# Reading a nanobody interface with Entamoeba Prp3

The target surface covered by this nanobody has two parts: an exposed strand and, beside it, a helical patch of hydrophobic side chains bordered by charged ones. It belongs to the small nuclear ribonucleoprotein Prp3 C-terminal domain-containing protein of Entamoeba. All structures and binding effects here come from computation, not measurement.

Target sequence: MARKEMELRRQEHERENHERMKTPSEKKRIKKEKNDKIIESQGIFMVGFKFTSIDEKMINKCRHKSKELFMKGVILYTDYKGLIIVEGTQKSIIKFERMITKENQKIGENKFIKLWEGKRQRFSFNSLTSERYVEEKSVIEILQLKQLEFLWKIS

Starting nanobody: DVQLVESGGGLVQPGGSLRLSCAASGFTFSDYIMSWFRQAPGKEREFIGAIGPNGEDTYYAVSEKGRFTISRDNSKNTLYLQMNSLRPEDTAVYYCAALKPGSGGSPIDDVDYWGQGTLVTVSS

Predicted starting complex, target first:
């Protein structure tokens, strides 16, 4: 009797611990910790996509996907040219690229074009933002602070 | 006077490997982003890759698909390009280039200095 009750109590404690480990907040924290360890050991991968125009729906998809994948980056654009830059783990880059490919397929044209890949020792940006400018000069100045302006010019 | 002198070009079989060097002089090499470009006959000059001043940051055009490795040795003022799994479409003149980061933006000076180029021919 006492031994059986103790075993049932132990099983209940194990079940309760399992449930706590499954909370959405805890799962996200665990994924973030794994992502941060990979960044520390392998460095930061970066990718650039060019486009001529972008709408708010696409900007929001990029923002949401980057948050899901623990990525950082920026969308810099004028009325006629732009660049999406994202940084993260190699796995996160691949998943972000797949989203871009699917969006191009939905549109039926190659609207967002991958230009280059990079590897850096430190993050260049914070959580993904979008920044619209009237003049390319302003975009170049932002990128100069990060030593990335040459990547805008080669597009 | 600034000089960028490429070497290591030549004839190589498809699937082969080749290492290009670019010897730099006349400027502070460690202040510059170094870069490789190529120009195939009848084509525009094409970006291959770049490497940051301290050698830690690297960038590659998607066209090479992970076959090329850019590196630098600041103690020797030398830029390198290791090319593996070479294909006939890699046949081109390869150029070394130097770009000074954060210069305050001359929009016409994407590249501050160019080398004279070294020919790579990939043929059986």

Numbering is sequential along each chain and follows no antibody scheme. Binder T58, Y60 and V62 make backbone hydrogen bonds with the target strand at K119, E117 and L115, while binder I33, F47, A50 and Y59 surround target F150. Each variant is built on, and compared with, the best design so far, called the incumbent.

## G to L at position 105, D to E at position 110

In the binder's CDR3 loop, G105 grazes target Q144 and D110 forms a salt bridge with target K153. The short version for this pair: likely no change in binding.

L105 reaches target K137 and E141, but E110 loses the salt bridge. The effects may cancel, or both may be small.

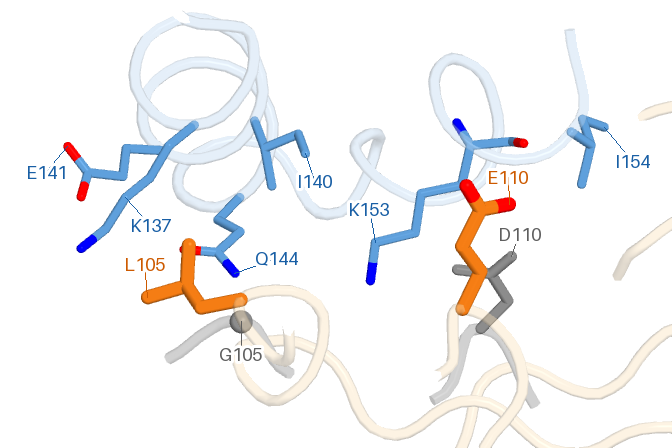
Replacements at 105 and 110 near target K137, E141 and K153, with old side chains gray, new ones orange and target residues blue. Throughout, dashed lines are the polar contacts of just the one model drawn; the discussion ignores those that don't recur across predictions.

## D to W at position 57, Y to V at position 59

In CDR2, D57 forms a salt bridge with target R120 and a hydrogen bond to the Q121 backbone. Y59 lies against target G118, R120, L148, F150 and L151, also hydrogen bonding to R120. These replacements are predicted to weaken binding greatly.

W57 meets target R120 and F150, and V59 only W116 and F150. The binder shifts, taking its I33 and A50 off target F150. Valine probably underfills the tyrosine's space, though either replacement could contribute.

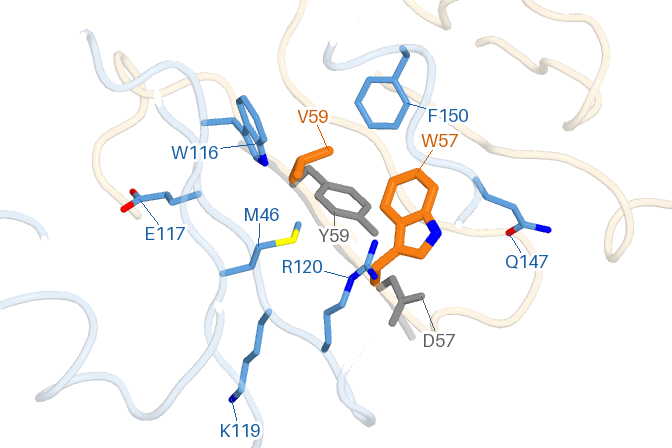
W57 and V59 replacements beside target W116, R120 and F150.

## Y to P at position 59, G to L at position 104

Y59 spans the target's strand and helical patch, while G104 in CDR3 brushes target Q144. According to the structural model, this pair sharply decreases binding.

No reliable pose emerges, so contacts cannot explain the result. Proline removes the aromatic ring and may distort the neighbouring backbone pairing.

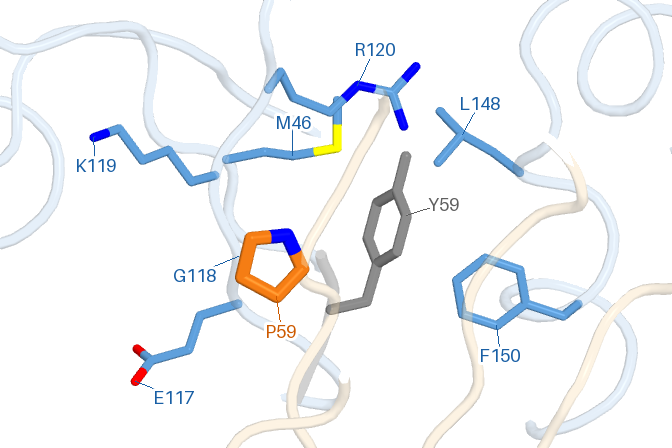
Y to P at position 59, among target G118, R120 and F150.

## D to W at position 57, G to D at position 104

D57 pairs with target R120, and G104 skims target Q144. The model's output for this variant is impaired binding.

W57 rests on target R120, Q147 and F150 and hydrogen bonds to Q147, while D104 stays marginal. Binder I33 and Y59 lose target F150, suggesting that tryptophan's bulk disturbs existing packing, although its effect is not isolated.

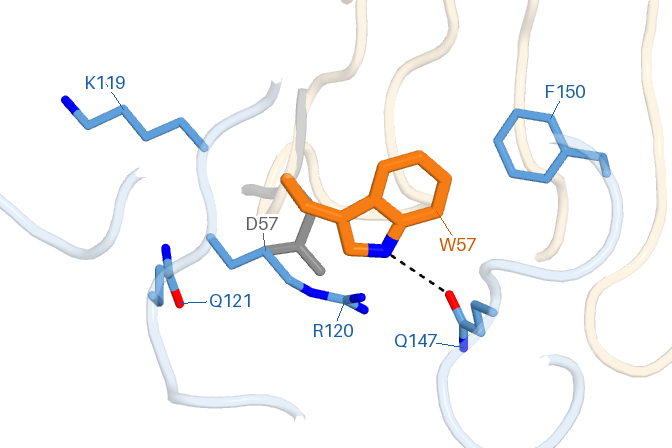
D to W at position 57, near target R120, Q147 and F150.

## P to T at position 107

P107 in CDR3 only just reaches target K153. Under this replacement, predicted binding is essentially unaffected.

T107 has no lasting target contact, and binder D110 stops packing against target K153, apparently at little cost.

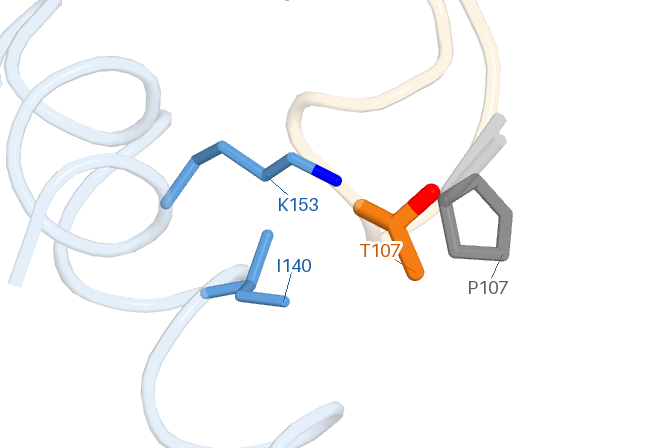
P to T at position 107, with target I140 and K153.

## I to P at position 33

I33 in CDR1 leans on target F150. The binder with proline here is expected to bind less avidly than the incumbent.

P33 loses that contact, and CDR3 loses contacts with target Q147 and E149. This position probably needs a longer hydrophobic side chain to reach the ring.

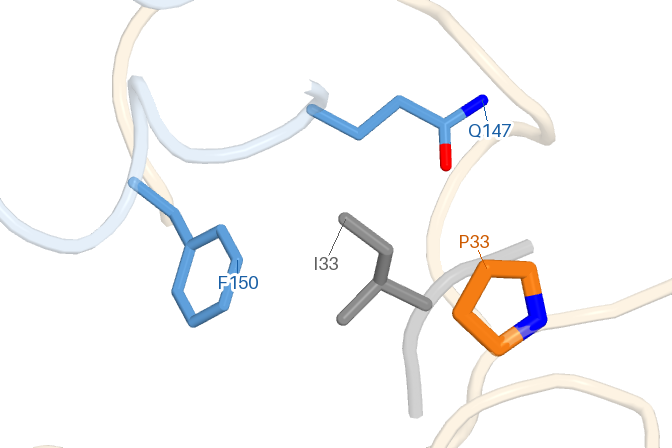
I to P at position 33, with target Q147 and F150.

## D to Q at position 57, G to H at position 102

D57 holds target R120, and the backbone of G102 in CDR3 hydrogen bonds to target E149. In short, binding is likely unchanged.

Q57 still lies against R120 without a salt bridge, and H102 only grazes target Q144 and E149. The charge at 57 thus seems dispensable, at least in this pairing.

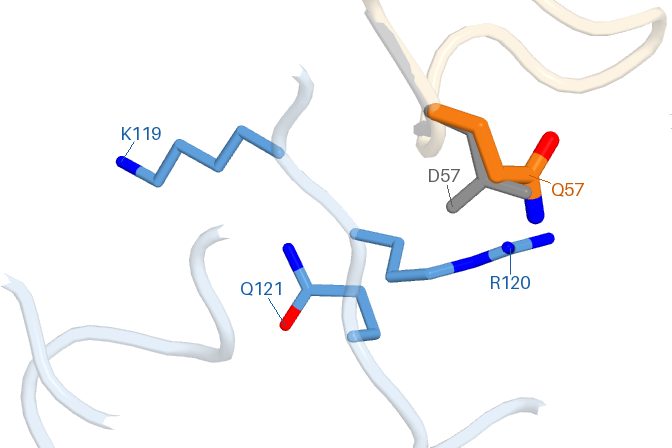
D to Q at position 57, beside target K119, R120 and Q121.

## S to L at position 106, D to E at position 110

In CDR3, S106 brushes target K153, the salt bridge partner of D110. The replacements have no appreciable effect on computed binding.

E110 keeps the bridge this time, as suits another acidic side chain, and L106 finds little to pack against.

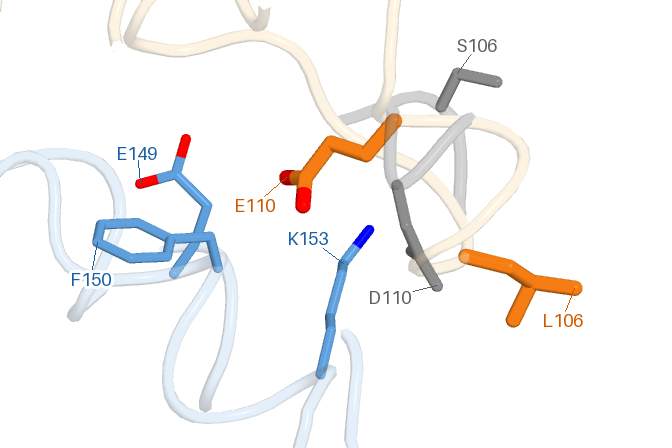
L106 and E110 replacements near target E149, F150 and K153.

## D to Q at position 57, Y to T at position 59

Both original residues engage target R120, and Y59 also covers the hydrophobic patch. According to the model, this variant greatly decreases binding.

It has no dependable pose. Because Q57 is tolerated alongside H102, losing the ring at 59 is the likelier cause.

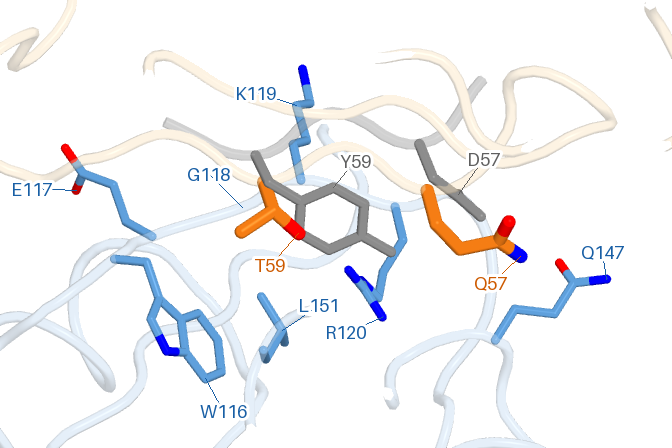
Q57 and T59 replacements near target W116, R120 and L151.

## N to D at position 54, E to G at position 56

In CDR2, N54 has no steady partner, while E56 rests against target Q121. The model's output is improved binding, and this variant becomes the incumbent.

D54 just reaches target Q121, and G56 skims K119 and Q121. These faint contacts do not explain the gain. Glycine may ease the loop's turn, but neither replacement can be credited alone.

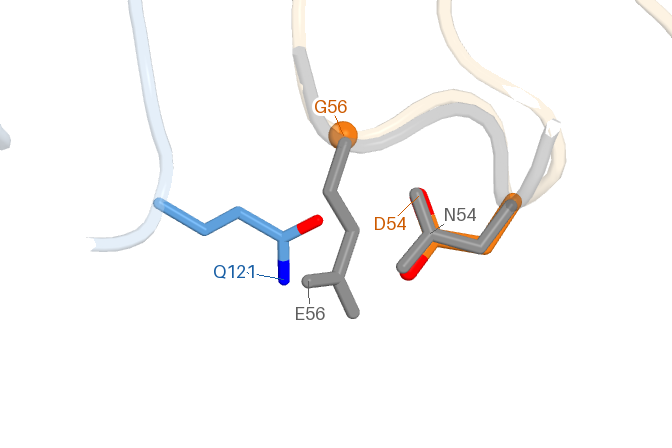
D54 and G56 replacements beside target Q121.

## D to T at position 54, D to I at position 57

D54 grazes target Q121, while D57 bonds to target R120 and the Q121 backbone. Under these replacements, predicted binding is far worse.

The pose is too uncertain to interpret. Branched, nonpolar isoleucine may suit this polar site poorly, though T54 could share the responsibility.

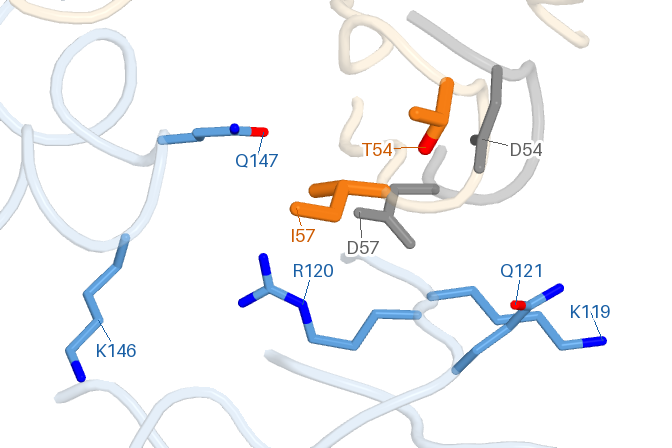
T54 and I57 replacements near target R120, Q121 and Q147.

## I to L at position 33, V to L at position 111

I33 touches target F150, whereas V111 in CDR3 makes no persistent target contact. This variant is expected to bind more avidly than the incumbent, and both replacements carry forward.

L33 still touches F150, and L111 remains off the interface. A better fit to the ring or better support for CDR3 is plausible, but the contacts do not decide between them.

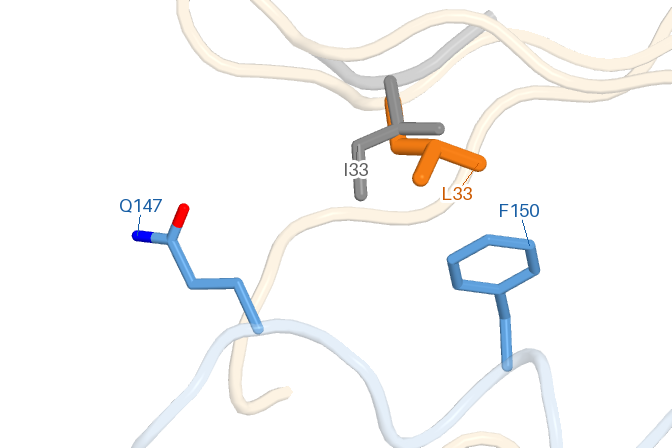
I to L at position 33, with target Q147 and F150.

## G to R at position 56

G56 lightly touches target K119 and Q121. The short version for arginine: likely no change in binding, so glycine stays.

R56 lies against target Q121 and bonds to it through the backbone. Restraining a long, flexible side chain may offset that gain.

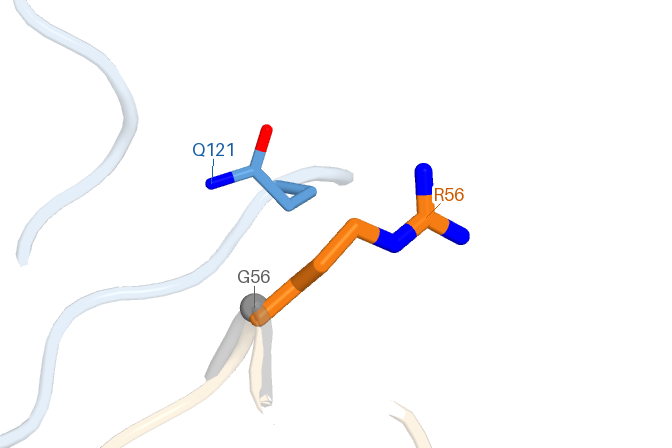
G to R at position 56, beside target Q121.

## P to T at position 107, on the current incumbent

P107 still grazes target K153, but the binder now carries D54, G56, L33 and L111. Here the replacement improves predicted binding and is kept.

T107 itself hardly engages K153. Elsewhere, binder D54, L99 and S103 gain contacts with target Q121, K153 and Q144 respectively, while Y59 loses target L148. Removing proline may let the loop resettle, with a benefit that depends on the surrounding sequence.

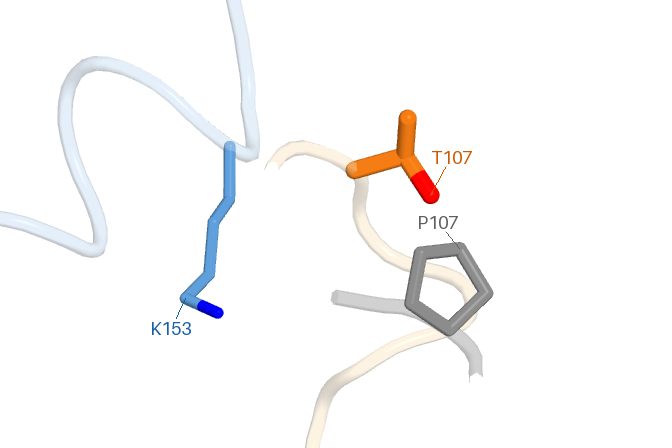
P to T at position 107 near target K153, with the old binder laid onto the new pose.

## A to K at position 50, D to R at position 110

A50 in CDR2 sits against target F150, and D110 now only brushes target K153. According to the structural model, the pair strongly decreases binding.

K50 still meets F150, but the binder shifts, L33 loses that ring, and R110 finds no stable partner. Lysine may crowd a hydrophobic site, and arginine may be repelled by K153.

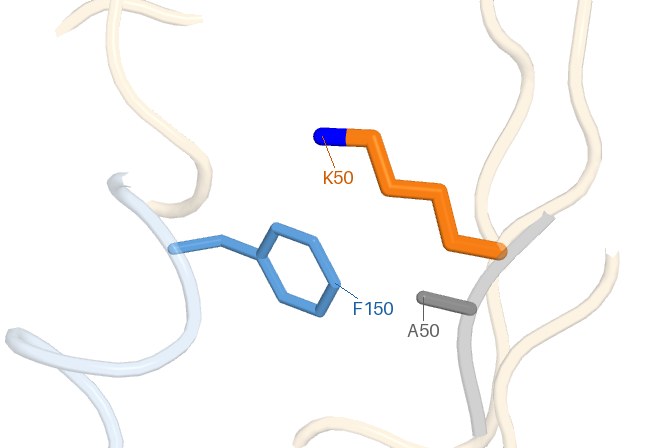
A to K at position 50, beside target F150.

## D to Y at position 57

D57 retains its bonds to target R120 and Q121. The model's output for tyrosine is impaired binding.

Y57 lies on R120 and hydrogen bonds to target Q147 instead, while binder Y59 loses its packing against target R120 and F150. As with tryptophan, a large ring here seems to displace its neighbour.

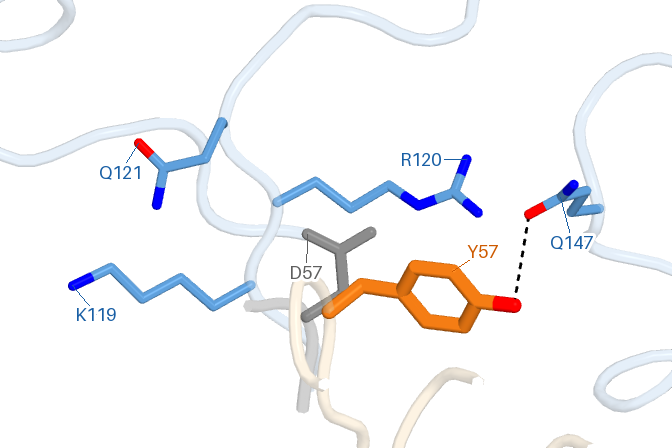
D to Y at position 57, near target R120, Q121 and Q147.

## Y to F at position 59

Y59 contacts target G118, R120, F150 and L151, with a hydrogen bond to R120. Under this replacement, modelled binding is about the same, so tyrosine stays.

F59 loses the hydrogen bond, keeps the packing and adds target M46, W116 and L148. The ring appears to matter more than the hydroxyl.

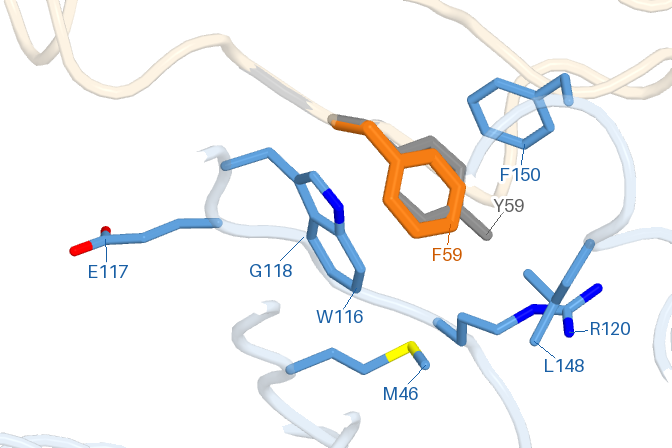
Y to F at position 59, among target M46, W116, R120 and F150.

## The resulting design and the target's preferences

The best design carries L33, D54, G56, T107 and L111. It is predicted to bind far better than the start, with a confidently modelled interface.

Final sequence: DVQLVESGGGLVQPGGSLRLSCAASGFTFSDYLMSWFRQAPGKEREFIGAIGPDGGDTYYAVSEKGRFTISRDNSKNTLYLQMNSLRPEDTAVYYCAALKPGSGGSTIDDLDYWGQGTLVTVSS

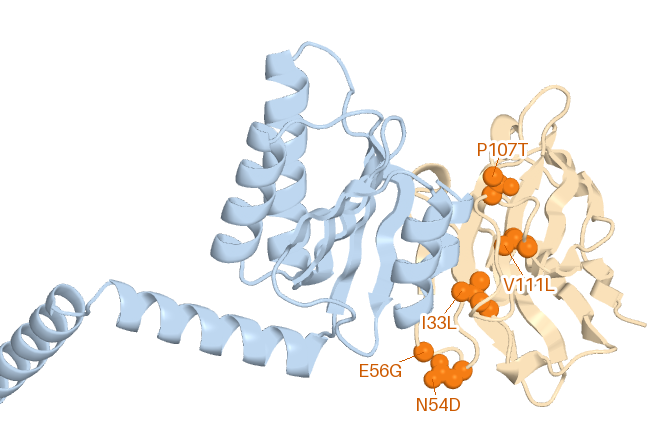
The whole final complex, with the target pale blue, the binder pale orange and side chains that differ from the start as orange spheres.

The predictions favor a binder that pairs its backbone with the target strand through positions 58, 60 and 62 and places an aromatic ring at 59. Around target F150, they favor an aliphatic side chain such as leucine at 33 and probably a small one at 50. Position 57, beside target R120, suits a modestly sized polar residue such as aspartate or glutamine. D54 with G56, and L33 with L111, are favored as pairs, and T107 helps once those are present.

The predictions disfavor proline at 33, bulky aromatics at 57, variants lacking the aromatic ring at 59, and positive charges introduced together at 50 and 110. Extra contacts at the rim offer little predicted benefit by themselves, so preserving the packing around target R120 and F150 comes first.